Client: A tyrosine sits in a loop of my target, arsenite methyltransferase, at a site that also includes a helix and several charged residues. What should a 65-residue minibinder offer that surface?

The target sequence is: MEHPQRFQHAGHSTQSLLDAKTVLKTIGLKAGDVFLDAGSGSGYLSLAASEIVGEKGKVYAVDIDEPSIDILKKEISDRKIKNIESIVADMTDKTPLATHSIDICLMANVLHGFVENQETTGVMIEITRVLKFGGTLAIVEFKKTRDIPGPPLNVKLSPQQVAAVITPYRYRKEQVVEVGPYHYVSLFIKK

The starting design is: DEQLLRMSLDGLSDEDQEIVVFFRPLVAHVRKAEASGGKVSDKILSALPRYAAMARERVLGIPSQ

The two are predicted to dock like this:
Amino acid sequence: MEHPQRFQHAGHSTQSLLDAKTVLKTIGLKAGDVFLDAGSGSGYLSLAASEIVGEKGKVYAVDIDEPSIDILKKEISDRKIKNIESIVADMTDKTPLATHSIDICLMANVLHGFVENQETTGVMIEITRVLKFGGTLAIVEFKKTRDIPGPPLNVKLSPQQVAAVITPYRYRKEQVVEVGPYHYVSLFIKK
Amino acid sequence: DEQLLRMSLDGLSDEDQEIVVFFRPLVAHVRKAEASGGKVSDKILSALPRYAAMARERVLGIPSQ
Repeated sequence: MEHPQRFQHAGHSTQSLLDAKTVLKTIGLKAGDVFLDAGSGSGYLSLAASEIVGEKGKVYAVDIDEPSIDILKKEISDRKIKNIESIVADMTDKTPLATHSIDICLMANVLHGFVENQETTGVMIEITRVLKFGGTLAIVEFKKTRDIPGPPLNVKLSPQQVAAVITPYRYRKEQVVEVGPYHYVSLFIKK
Repeated sequence: DEQLLRMSLDGLSDEDQEIVVFFRPLVAHVRKAEASGGKVSDKILSALPRYAAMARERVLGIPSQ
């Protein structure tokens, strides 16, 4: 395994394969929500989420990759968007986000990398810390099948594997919804 | 710290239950790595004493210092 045995935690590689509006409607994002895009990349889902949560809501776009966040910051500035805060941070450790402040957290196409890198303990503690009691954690991942885009089959996660990572942190599994030809969304409510 | 690992969470506030729920998987992570000869990241090594101190103070009434 070369130096990049860590998987990149960015959503930009999936934007041609995944319709943002469909994902965000599926997870129940609505006006006024405080939304966390955990592993935002250059902000494909964050930019779409900003339109939905509106001026009374808030988007936090968090990614460890500074160049990706710089791209997002430029887009925010160019469009004069007021409700996205972009943050360079490692979600496997404590971030600047406030405890119990987030209504909906999305991890789109990033959990498989955390699992592969053995980073789930850190990321789950941090996500759970910032998410409100009763808040929603949404996981978007590639279907665990051959001959479709995404990571290798042995790195892809089934909905059952996703649930096994998440439910030990006091979550109730809600539903699994297919989105487009290659993905599913697993929804969890923080107890 | 063994009490924190096996005690019932009944009667604790949601916030105190959450601290114990964070503490337990940190201990499990370290124990698994030690048992297999694996390495534990600096992030886990720094988080464990922090949540241990929080759990001792809030749940067992033992001041952290």

Consultant: Its second helix runs past target Y169 and F133, and its third lies near target D93. The structures are model-generated, and every binding effect is predicted by scoring them, not measured.

Client: What does I to M at position 44 do?

Consultant: It is far inferior by the score. Binder I44, in the third helix, rests against target T121, and the variant has no reliable placement. Flexible methionine may fit less well than branched isoleucine.

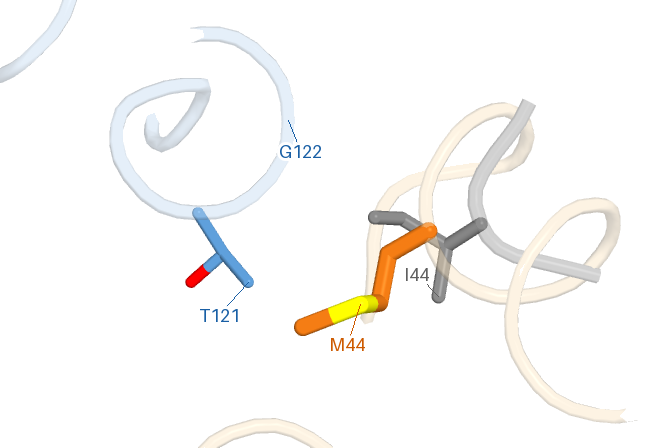
I to M at position 44 beside target T121 and G122, with the old side chain gray, the new one orange and target residues blue. Each close-up shows one of several predicted models, with close polar atoms joined by dashes; the text goes by what most predictions agree on, which may be fewer bonds.

Client: And K to F at position 43?

Consultant: That comes out far ahead in the prediction and becomes the running best. Binder K43 forms a salt bridge with target D90, hydrogen bonds to T92 and touches D93. The phenylalanine keeps D93 and reaches K94, G122 and I125, bridging a target loop and helix. Covering that surface with a ring seems worth more than an exposed charge pair. Binder F22 also gains target Y169, while binder L26 loses T121 and binder Y51 loses I125.

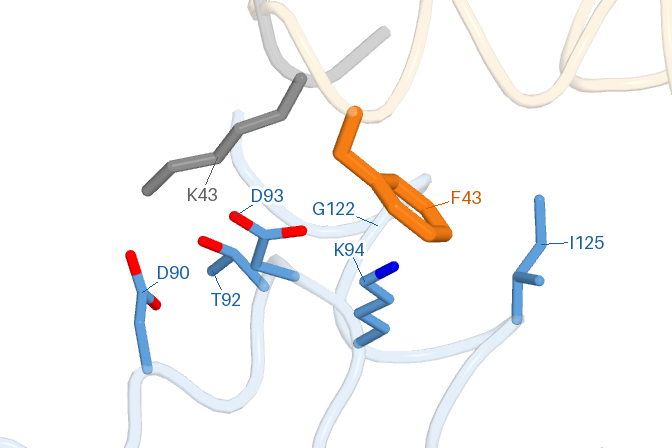
K to F at position 43, with target D90, T92, D93, K94, G122 and I125.

Client: What about D to Y at position 14 with F to I at position 22?

Consultant: The pair is expected to hurt. In the second helix, binder Y14 still touches target F133 but gives up the aspartate's salt bridge to R170. Binder I22 retains target I125 and T128 but lacks the phenylalanine's reach to R129 and Y169. Either loss could be responsible.

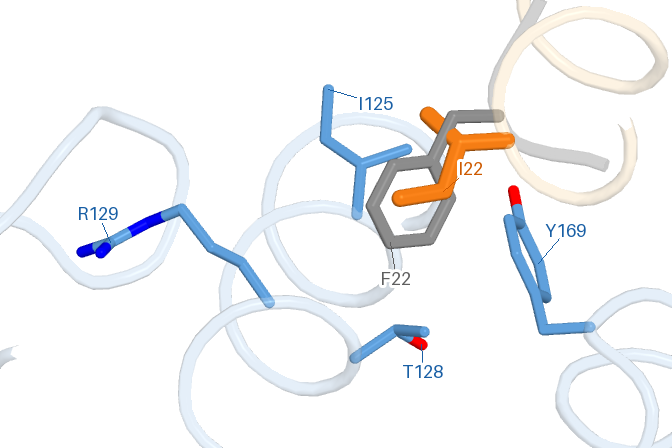
F to I at position 22, with target I125, T128, R129 and Y169.

Client: Suppose we make Q to E at position 3 and F to Y at position 43.

Consultant: This variant is superior by the score, so both mutations enter the running best. Position 3, in the first helix, makes no lasting target contact either way. Binder Y43 keeps target D93, K94 and G122 and hydrogen bonds to E126. It leaves I125, which binder Y51 touches again. The new hydroxyl is the likelier explanation, though it isn't isolated.

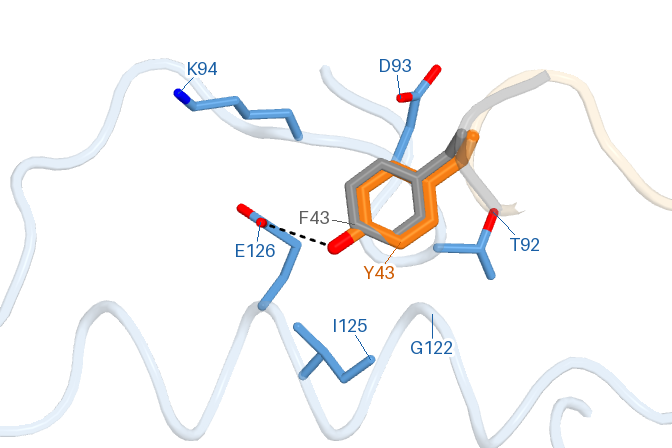
F to Y at position 43, with target T92, D93, K94, G122, I125 and E126.

Client: How do Q to Y at position 17 and E to I at position 18 fare?

Consultant: They fall far behind in the prediction, with no dependable pose. In the running best, binder Q17 hydrogen bonds to target R170, while binder E18 hydrogen bonds to H100, lies against F133 and pairs with K190. Isoleucine cannot supply those polar links, though the tyrosine may share the blame.

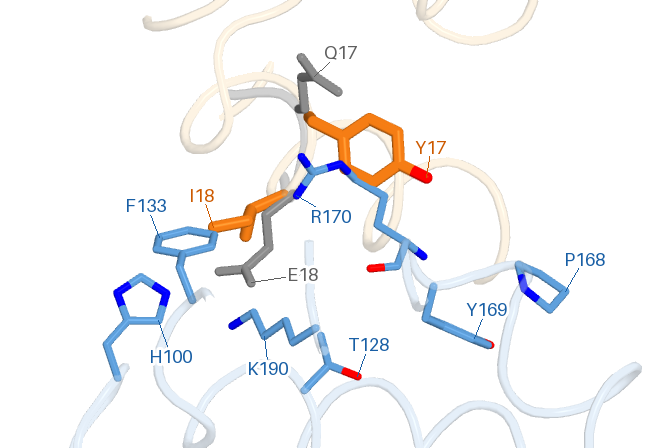
Q to Y at position 17 and E to I at position 18, overlaid on the earlier pose near target H100, F133, R170 and K190.

Client: Take D to H at position 14, E to A at position 18 and I to G at position 44.

Consultant: Together they are expected to hurt badly, and the binder finds no convincing position. The acids that pair with target R170 and K190 are gone, as is the side chain against T121. Glycine can also loosen a helix. These effects can't be separated.

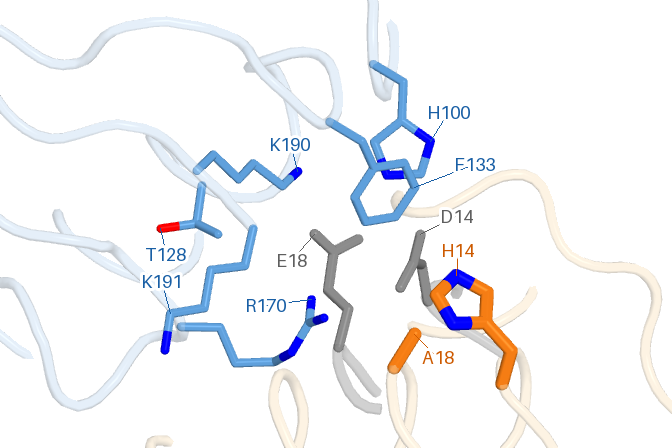
D to H at position 14 and E to A at position 18, overlaid on the earlier pose near target H100, F133, R170 and K190.

Client: What of E to D at position 18 with H to Y at position 29?

Consultant: By the score it is far inferior, and its placement is uncertain. Aspartate keeps the charge but may be too short to reach target H100 and K190. Alternatively, the larger tyrosine may disrupt the hydrogen bond that binder H29, further along the same helix, makes with target T121.

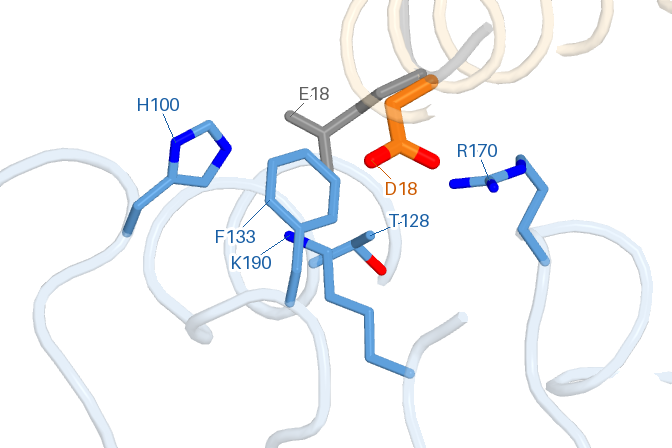
E to D at position 18, overlaid on the earlier pose near target H100, F133 and K190.

Client: And Q to A at position 17 with Y to S at position 43?

Consultant: The prediction puts that far behind, without a trustworthy pose. Alanine cannot make the glutamine's hydrogen bond to target R170. Serine retains a hydroxyl, but without the ring it probably neither covers target K94 and G122 nor reaches E126.

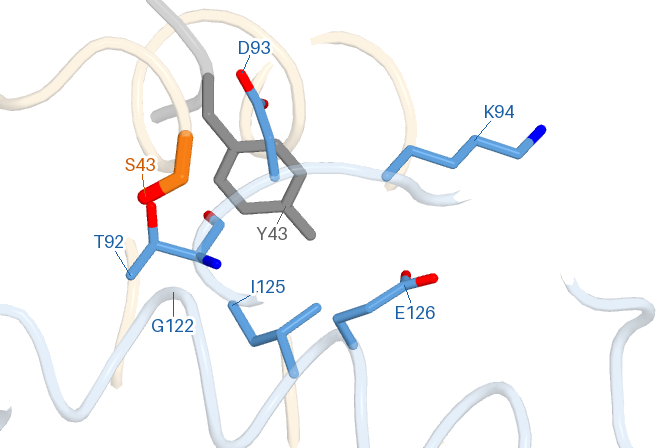
Y to S at position 43, with target T92, D93, K94, G122, I125 and E126.

Client: What does Y to K at position 43 do alone?

Consultant: It is expected to hurt greatly, and no clear binding arrangement emerges. Restoring the starting lysine removes the ring against target G122 and the hydroxyl that meets E126, suggesting that the interface depends on this tyrosine.

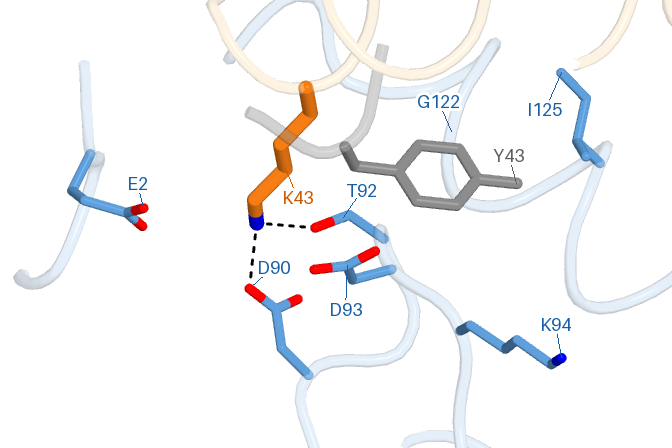
Y to K at position 43, with target D90, T92, D93, K94, G122 and I125.

Client: How about L to A at position 26?

Consultant: That is far inferior by the score, with no settled pose. Binder L26, in the second helix, lies against target I125. Alanine presumably leaves a hydrophobic gap that its present neighbours don't make up for.

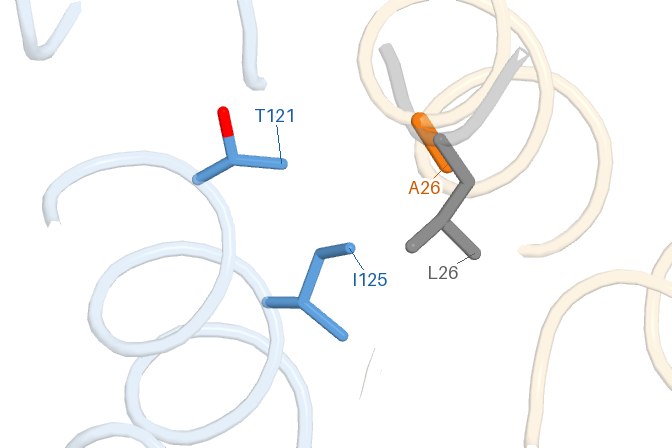
L to A at position 26, with target T121 and I125.

Client: Consider F to W at position 22, L to V at position 26 and H to R at position 29.

Consultant: This variant comes out far behind in the prediction and cannot be placed reliably. All these positions face the target helix carrying T121, I125 and T128. Tryptophan may crowd it, valine may fall short of I125, and arginine may lose the hydrogen bond to T121.

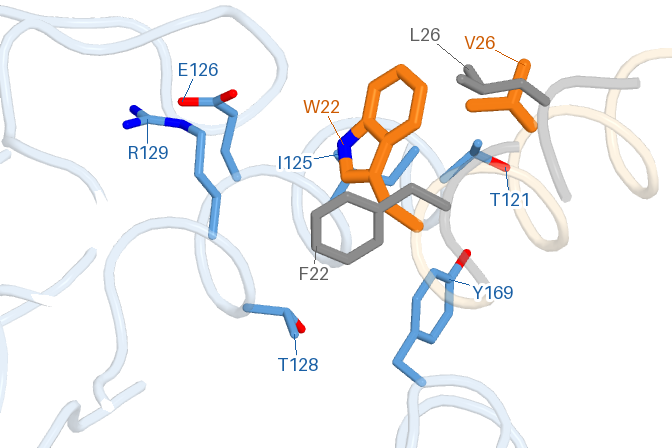
F to W at position 22 and L to V at position 26, overlaid on the earlier pose near target T121, I125, T128, R129 and Y169.

Client: What about F to L at position 22, P to H at position 25 and L to A at position 26?

Consultant: The combination is expected to help and becomes the running best. Binder L22 keeps target I125, T128 and Y169, losing R129. Where proline simply rested on target Y169, binder H25 touches both P168 and Y169, hydrogen bonding to Y169 and to the backbone of P168. Binder A26 only grazes I125, but binder Y43 now reaches it as Y51 lets go, and binder E18 gains T128.

The histidine's bonds, and removing a proline from a helix, may offset an alanine that is costly alone. No single mutation can take the credit.

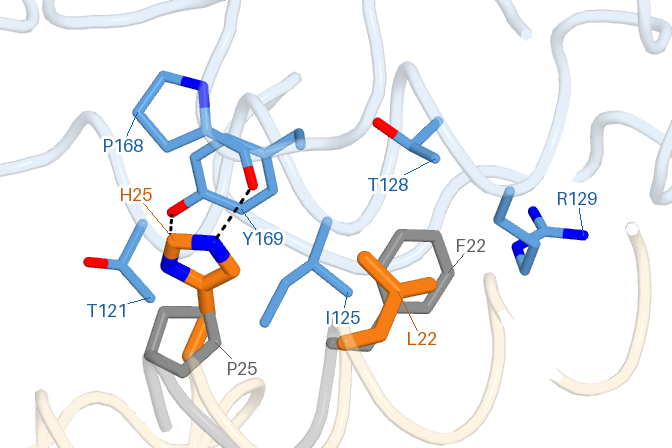
F to L at position 22 and P to H at position 25, with target I125, T128, R129, P168 and Y169.

Client: On that design, what of Y to K at position 43 with R to N at position 58?

Consultant: It is far inferior by the score. Binder K43 pairs with target D90 and touches T92 and D93, but abandons K94, G122, I125 and E126. Binder D14 also loses its salt bridge to target R170. Position 58, in the third helix, has no consistent target contact as either residue.

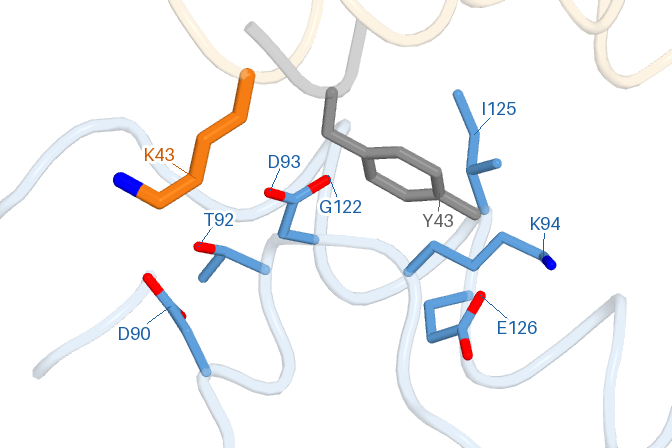
Y to K at position 43, with target D90, D93, K94, G122, I125 and E126.

Client: And Y to K at position 43 with binder R58 left in place?

Consultant: That comes out behind the running best in the prediction, though less severely. The lysine again pairs with target D90 and misses the helix, and the D14 salt bridge is again lost. Binder R50 picks up target K94 and binder Y51 picks up I125, apparently not enough to replace the ring. The contacts don't clearly explain why position 58 would matter.

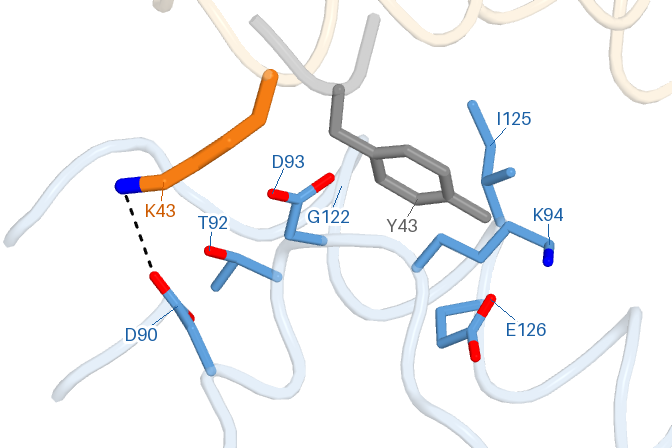
Y to K at position 43, with target D90, T92, D93, K94, G122, I125 and E126.

Client: What does D to N at position 16 do?

Consultant: The score is essentially unchanged, so the mutation isn't carried forward. Although it sits in the second helix, neither side chain engages the target steadily.

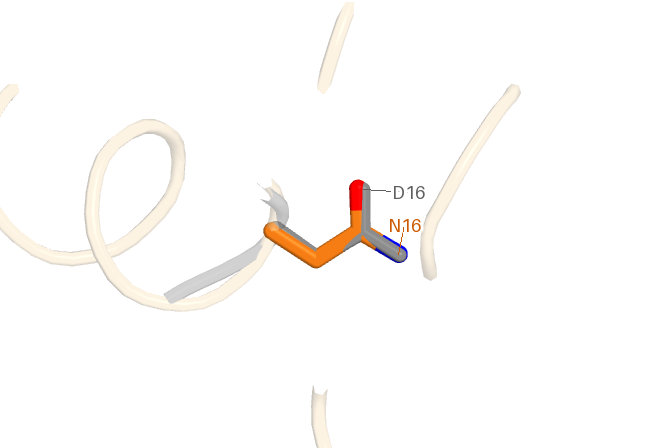
D to N at position 16, with no target residue close enough to draw.

Client: Which design is best overall?

Consultant: The one carrying E3, L22, H25, A26 and Y43. It is far superior to the start by the score, and its predicted interface is confident.

Its sequence is: DEELLRMSLDGLSDEDQEIVVLFRHAVAHVRKAEASGGKVSDYILSALPRYAAMARERVLGIPSQ

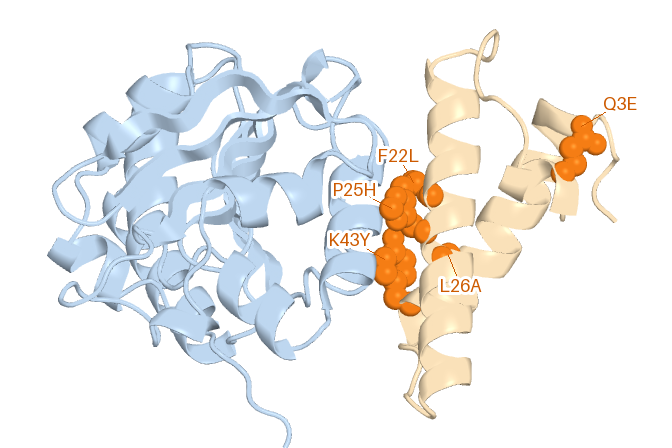
The whole final complex, target pale blue and binder pale orange, with side chains that differ from the start as orange spheres.

Client: So what does this target want from a binder?

Consultant: The predictions favor an aromatic ring at binder position 43, spanning target K94, G122 and I125, preferably a tyrosine that bonds to E126. Beside it they favor isoleucine at 44, against T121. On the second helix, they favor leucine at 22 against target I125, T128 and Y169, together with histidine at 25 bonding to P168 and Y169, while binder V21 also rests on Y169.

They also support keeping the binder's polar contacts: D14 and Q17 with target R170, E18 with H100 and K190, and H29 with T121, although these were changed only in combinations. They argue against lysine at 43, methionine at 44, and shrinking position 26 without the accompanying changes at 22 and 25.